# Designing a minibinder against a DUF4433 domain-containing protein

The target is a DUF4433 domain-containing protein from the FCB group.

Target sequence: MNLYHISNTPGIKLFEPRPAPSRSGAEGSMVWAIDREHLPNYLLPRDCPRVTFKQTEQSKGEDVERLIGSTTAERIIVVESGWVERILVEQIVLYTFDPAPFKLQDEGAGYWVSLEAVAPIAEEQILSPLTRLLQENVELRITPSLWQLREAVADSSLQFSIIRMGNAAPPPKGFISKYPVPT

Starting binder sequence: MSEEEIKKAFKAALKKVKVSEKARKALLESEIFKDNPEYVVVEVNGKKIKLSKDEFLKALSNNNVRLRFKKE

Predicted structure:
């Protein structure tokens, strides 16, 4: 099985371990990669905020009914309508790694890490992330704001990823979250 | 909701999709319109619909739109 990394930067010949963001709880320097199952979560411009979710065997039927509904898509990916311009124009680079130097860090998120520098075995420029995303078994949903959905998904029994929320539109006036953003 | 009603909602929202000419060109050159430059067949809110380039931009710019190419 291969592992993947999405970047804005073409031509990277060696990925060096880098410190994780201080709020991640991770320690030390690492190269991170994603497995094939979770790759669709990243087939968008790097900075694009998104909330993704899918059903698992442990998911409650009420959460599936409420958040997924009747679609047969394997995964739901939700973006903000304010990002349409950037989704259409920004490109990404897909790097492929041999899994050998990596260790599984988070099975639910499909997150793998290497403590050593890693050379990719392939590099692909993705000119249209939107096209590439819609070739996956996904349903793309559009919303003016991710904040209420983030709340609902974080409170659910679904498998989910919440990515780049720092770039999301400001929360609605008077919005209060059970899951506050760290300061 | 019928195809006609969905397209009427998109037409009513035509007042201004704020995307640049760069974004319109990127869409036209994308593989989304590879098979036919005039329209794409896509699932919108569970219904297969032919969308022109402008209608596709409207769909991306409208809330509560659900888009899918794959059927299962």
């Amino acid at each position: 099985m291969n592992l993947y990394h999405i970047s804005n930067t073409p031509g990277i010949k060696l990925f060096e371990p880098r410190p994780a963001p201080s709020r991640s709880g991770a320690e030390g320097s690492m190269v991170w990669a994603i497995d094939r199952e979770h790759l669709p979560n990243y087939l968008l411009p790097r900075d694009c905020p998104r909330v993704t979710f899918k059903q698992t065997e442990q998911s409650k039927g009420e959460d599936v009914e409420r958040l997924i509904g009747s679609t047969t898509a394997e995964r739901i990916i939700v973006v903000e309508s304010g990002w349409v311009e950037r989704i259409l124009v920004e490109q990404i680079v897909l790097y492929t790694f041999d899994p050998a130097p990596f260790k599984l860090q988070d099975e639910g998120a499909g997150y793998w890490v290497s403590l050593e520098a890693v050379a990719p075995i392939a590099e692909e420029q993705i000119l249209s992330p939107l096209t590439r995303l819609l070739q996956e078994n996904v349903e793309l949903r559009i919303t003016p704001s991710l904040w209420q959905l983030r709340e609902a998904v974080a409170d659910s029994s679904l498998q989910f990823s919440i990515i780049r929320m720092g770039n999301a539109a400001p929360p609605p006036k008077g919005f209060i979250s059970k899951y506050p953003v760290p300061t | 909701m019928s195809e006609e009603e969905i397209k009427k909602a998109f037409k009513a929202a035509l007042k201004k999709v704020k995307v640049s000419e760069k974004a319109r060109k990127a869409l036209l050159e994308s593989e989304i319109f590879k098979d036919n430059p005039e329209y794409v067949v896509v699932e919108v809110n569970g219904k297969k619909i032919k969308l022109s380039k402008d209608e596709f931009l409207k769909a991306l710019s409208n809330n509560n739109v659900r888009l899918r190419f794959k059927k299962e």

All structures and outcomes described here come from computational prediction, and none has been measured.

## The third strand and the loop beyond it

The first design makes the replacement R68->I in the binder's third strand, where the arginine hydrogen-bonds to target T72 and N137 and rests against A73. Predicted affinity decreases sharply, and no reliable binding arrangement emerges. Isoleucine is short and nonpolar, so the likely cause is its inability to supply either hydrogen bond.

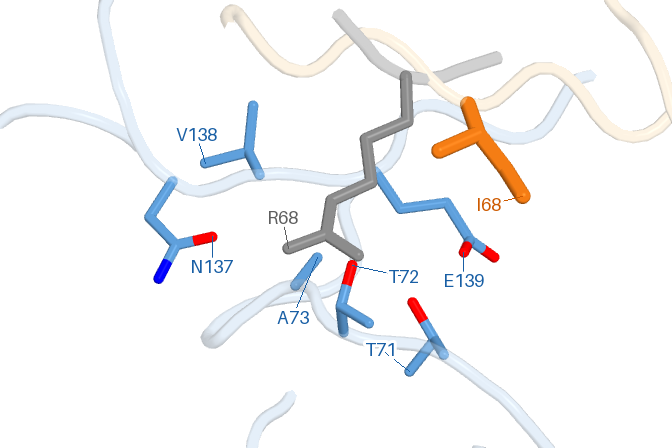
R68->I is shown near target T72, A73 and N137, with the old side chain gray, the new one orange and target residues blue. Each close-up shows one of several predicted models, with close polar atoms joined by dashes; the text goes by what most predictions agree on, which may be fewer bonds.

R68->Q exchanges the same arginine for a neutral polar residue. This design ranks worse, though less severely. Glutamine keeps the contacts with target T72 and A73 but loses N137, and binder L27 leaves target L88. New contacts from binder F69 and K70 do not compensate. Arginine's reach and multiple hydrogen-bond donors probably let it bridge the two target loops.

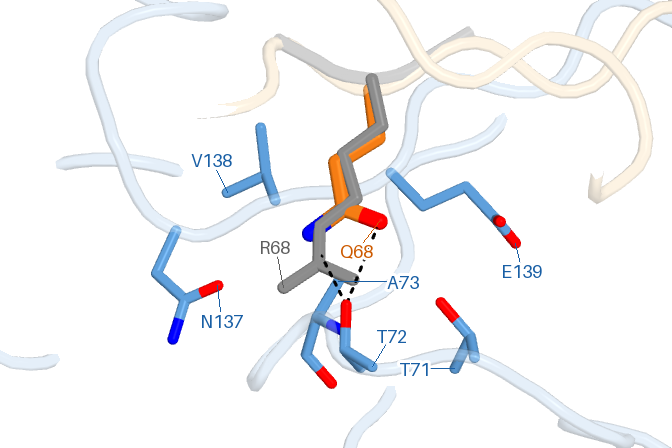
R68->Q is shown with target T72, A73 and N137.

K71->F alters a binder loop residue that has no consistent contact with the target. The replacement is predicted to impair binding. The ring reaches target L134, but the binder shifts: among other changes, its A23 and F56 lose target L88 and L130, and its S20 loses a backbone hydrogen bond to E85. The added contact seems to come at the expense of the original fit.

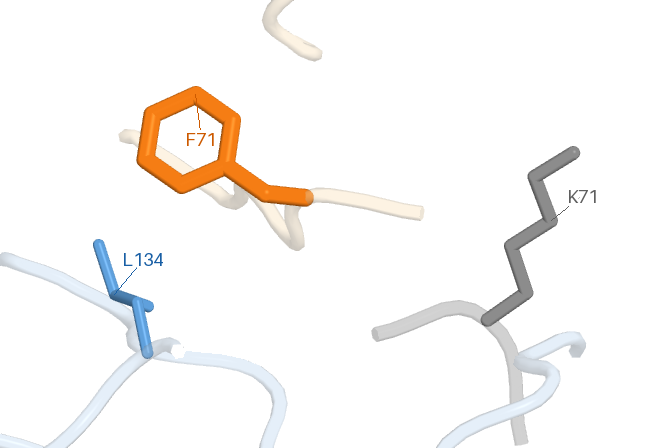
K71->F is shown beside target L134, with the old binder laid onto the new pose.

## The surface facing the target's helices

I32->L changes a binder loop residue lying against target L130 and T131. It is predicted to be tolerated, with essentially no change in rank. Leucine retains only the T131 contact, which suggests that touching L130 from here matters little. The starting design remains the running best.

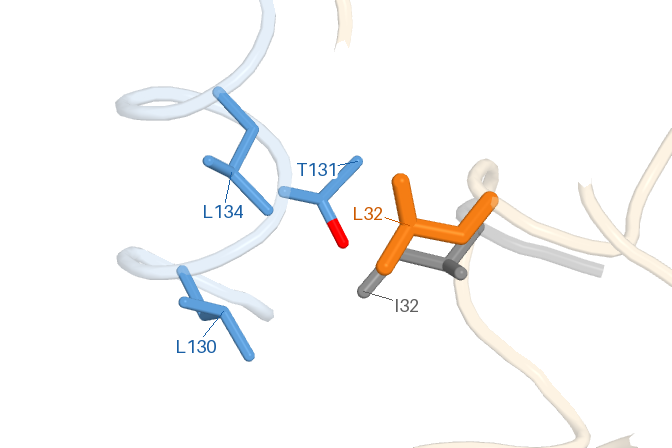
I32->L is shown with target L130, T131 and L134.

In K18->Y, the binder gives up a loop lysine that only grazes target E85. Predicted affinity is lower. Tyrosine finds no lasting partner, and binder L27 loses target L88 while binder L60 gains I142. A weak attraction between lysine and glutamate may have been lost, but the contacts offer no clear explanation.

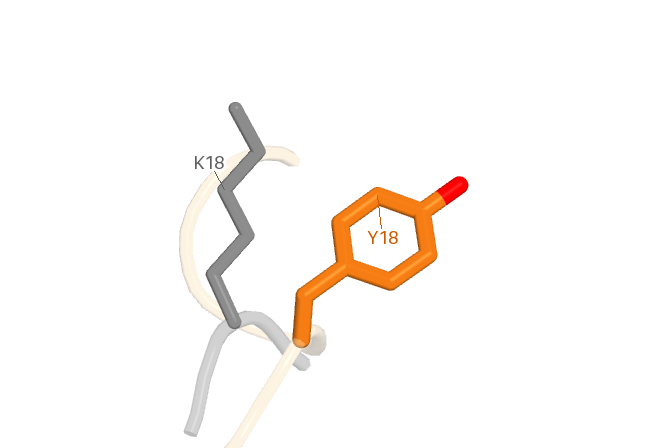
K18->Y is shown with no target residue close enough to draw.

S30->D places a carboxylate in a binder loop where serine brushes target S128 and T131. The design ranks worse. Aspartate hydrogen-bonds to both residues, yet binder I32 and L60 lose their packing against target L130 and V84, respectively. The new bonds may not repay that loss and the cost of drawing a charge out of water.

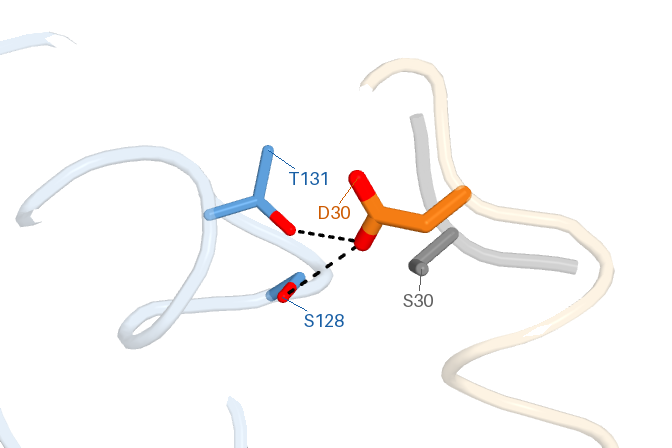
S30->D is shown with target S128 and T131.

A59->K lengthens a residue in the binder's third helix that makes only glancing contact with target I142. The replacement is predicted to be very damaging, and the binder can no longer be placed with confidence. A long, charged side chain plausibly fits poorly so near the hydrophobic I142.

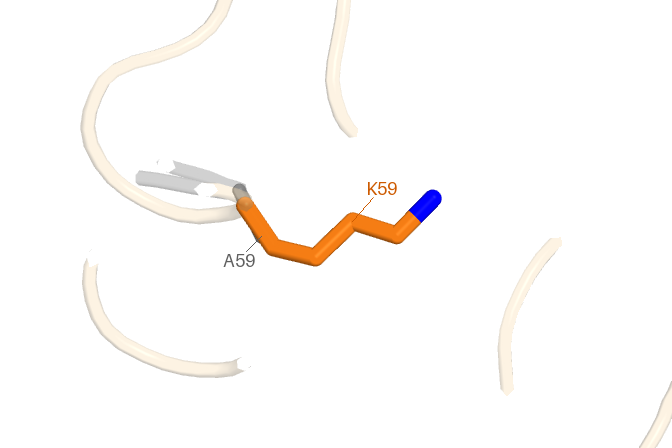
A59->K is shown without target residues, since none lies close enough.

On the same binder helix, S61->F replaces a serine that just reaches target S81 and V84. Predicted affinity increases. The ring lies against V84, E85 and L88 on a target helix, and binder V65 now packs against target I142. Binder S20 loses its backbone bond to E85 and binder A23 loosens from L88, but covering this largely nonpolar patch apparently outweighs both. This design becomes the running best.

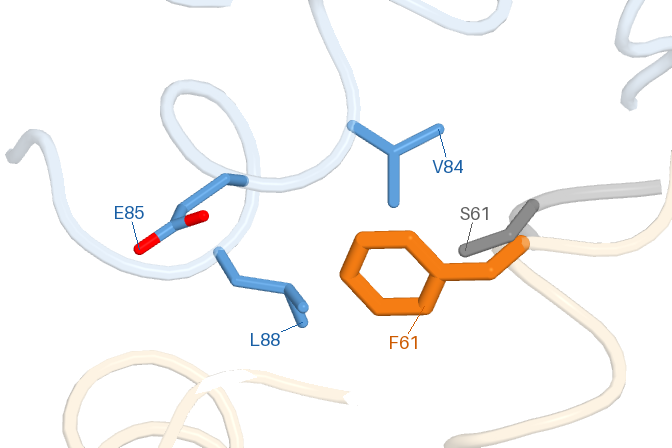
S61->F is shown against target V84, E85 and L88.

## The strand pairing and its flanks

With F61 in place, the next design combines K22->M + A23->W + N63->L + K71->G. Binder K22 packs against target V89, A23 skims E85 and L88, N63 hydrogen-bonds to S81 and touches P144, and K71 grazes Q135. The combination ranks far worse and yields no dependable complex. Crowding by tryptophan or leucine is possible, but none of the four replacements can be singled out.

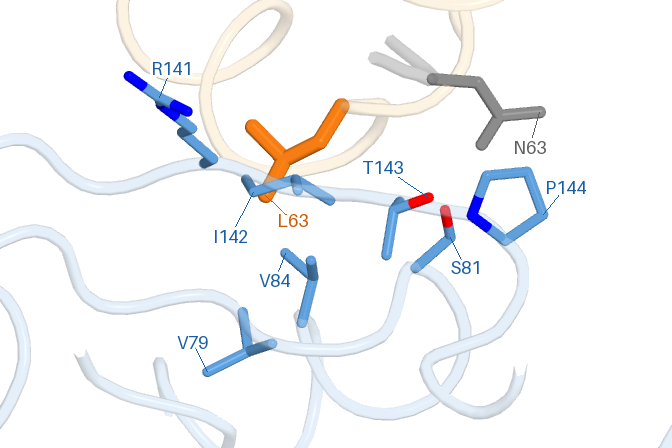
N63->L is shown near target S81, I142 and P144, with the variant laid onto the earlier design's pose.

N63->F changes only the binder asparagine that meets target S81 and P144, in the loop leading into the third strand. Predicted affinity falls steeply. Phenylalanine loses both contacts and scarcely reaches target I142. Although binder L67 gains packing, binder N64 loses its backbone hydrogen bond to I142, and binder L60 leaves target L88 and L130. The bulky ring probably disturbs both the strand pairing and the neighboring helix.

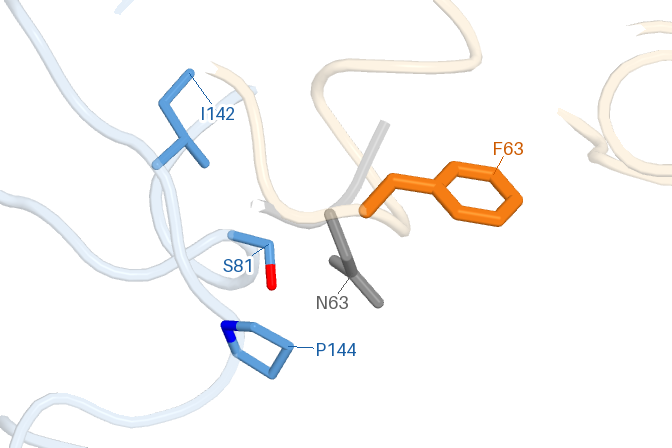
N63->F is shown with target S81, I142 and P144.

At the other end of the binder strand, F69->L replaces a ring that rests on target L134. This is predicted to improve binding. Leucine contacts both L134 and Q135, while binder A23 regains target L88 and binder N64 hydrogen-bonds to T143. The smaller, more flexible side chain may settle more easily against this target helix. The running best now carries F61 and L69.

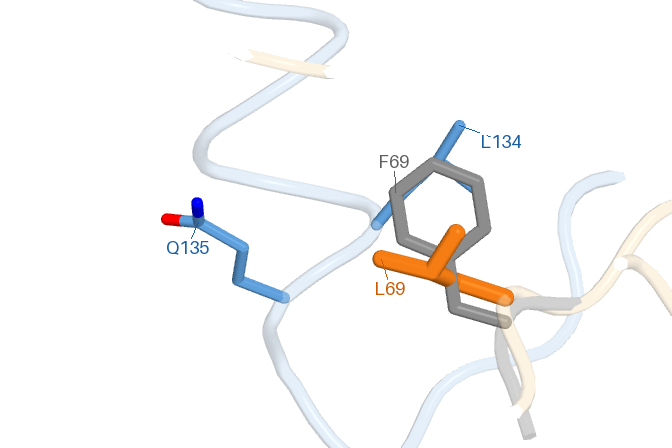
F69->L is shown with target L134 and Q135.

The next replacements are I32->V + V65->Y + R68->K + L69->W. Binder I32 touches target T131, V65 pairs with and packs against I142, R68 engages T72, A73 and N137, and L69 covers L134 and Q135. Predicted affinity is much lower, with no credible docked structure. Lysine may not reproduce arginine's hydrogen bonds, and the two aromatics may be too large, but their effects cannot be separated.

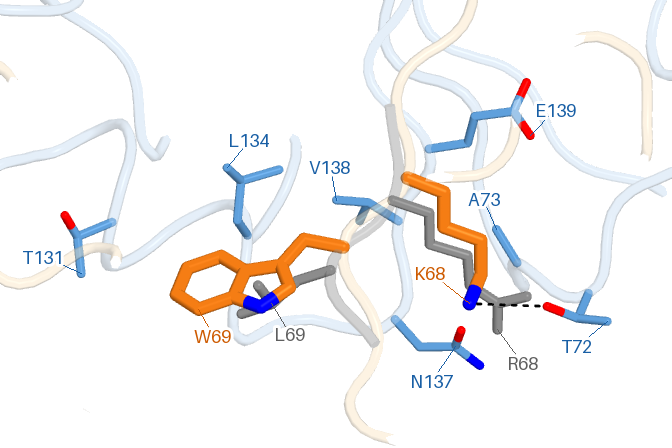
R68->K and L69->W are shown near target T72, A73, L134 and N137.

## The helices and strand together

L57->A shortens a residue in the binder's third helix that has only marginal contact with target L88. The design ranks about the same. Alanine makes no persistent target contact, and small changes elsewhere appear to balance: binder S30 and F56 gain packing, while A23 and N64 each lose a contact. Position 57 seems peripheral, and the running best keeps its leucine.

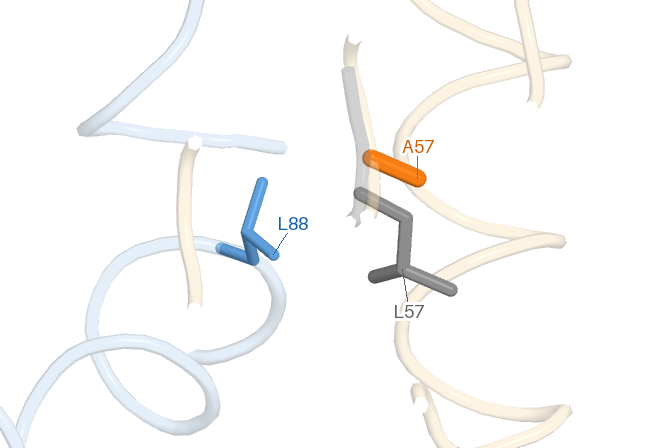
L57->A is shown beside target L88.

The following design makes L27->I + L60->I + N63->G + V65->I. Beforehand, binder L27 packs against target L88, L60 against L130 and I142, N63 meets S81 and P144, and V65 pairs with and packs against I142. The set is predicted to be advantageous and becomes the running best.

Binder I60 now spans target V84, L88, L130 and I142, and I65 preserves valine's contacts. Binder I27 only brushes target T131, but A26 takes up L88, and binder F56 and L67 both gain L134. Binder G63 gives up asparagine's contacts, so these are not indispensable, and excess bulk may better explain the earlier N63->F result. Broader hydrophobic packing is a plausible source of the gain, although no single replacement can take the credit.

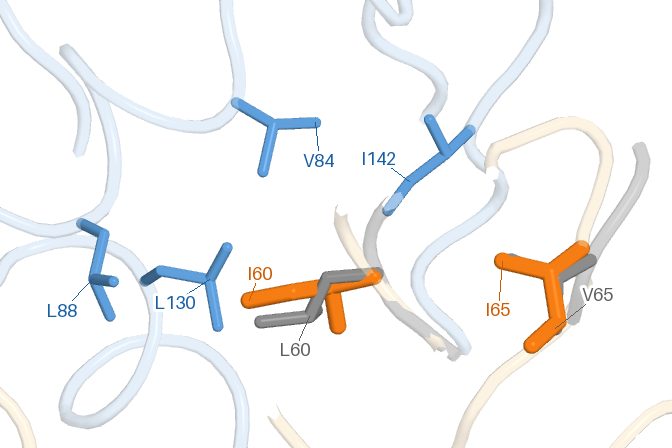
L60->I and V65->I are shown with target V84, L88, L130 and I142.

A23->V + I32->E + I65->Q + R68->I acts on both sides of the interface. Binder A23 lightly touches target L88 and V89, I32 rests on T131, I65 engages I142, and R68 contacts T72, A73 and N137. The design ranks far worse, and its placement on the target becomes uncertain. R68->I is strongly damaging by itself in the starting design, so it probably contributes. Making binder positions 32 and 65 polar may also cost packing.

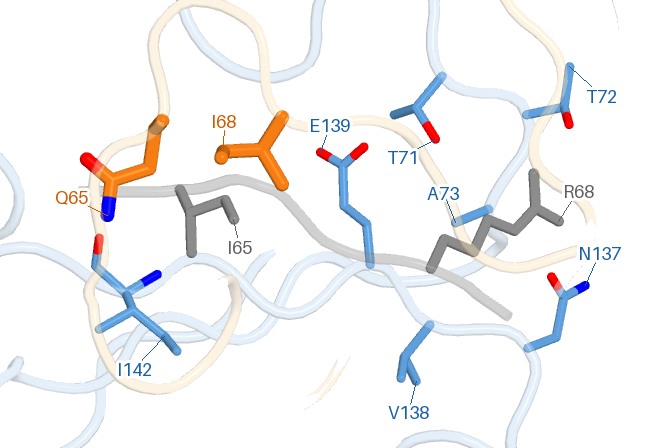
R68->I and I65->Q are shown near target T72, A73, N137 and I142, with the variant laid onto the earlier design's pose.

## What the target asks of a binder

The best design overall carries L27->I + L60->I + S61->F + N63->G + V65->I + F69->L. It ranks far better than the start, and its interface is predicted with confidence.

Final binder sequence: MSEEEIKKAFKAALKKVKVSEKARKAILESEIFKDNPEYVVVEVNGKKIKLSKDEFLKAIFNGNIRLRLKKE

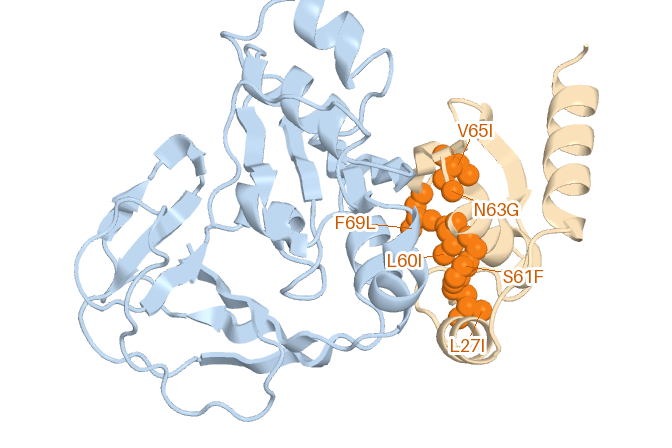
The whole final complex is shown with the target pale blue, the binder pale orange and the side chains that differ from the start as orange spheres.

The predictions favor a binder strand whose backbone pairs with the target's, through binder positions 64 and 65 at I142 and position 67 at L140. Arginine is the preferred residue among those tried at binder position 68, where it bridges target T72 and N137.

Beside this strand, the predictions favor closely fitted hydrophobic side chains. Binder F61 covers target V84 and E85, I60 reaches V84, L88, L130 and I142, and I65 also packs on I142. Binder F56, L67 and L69 gather around target L134, with leucine preferred to phenylalanine at position 69. Binder positions 32 and 57 tolerate the modest nonpolar replacements tried individually.

The predictions argue against removing binder R68, placing lysine at 59 or aspartate at 30, and adding aromatic rings at loop positions 18, 63 or 71. In these models, a new contact tends to help when the strand pairing and the main hydrophobic packing survive alongside it.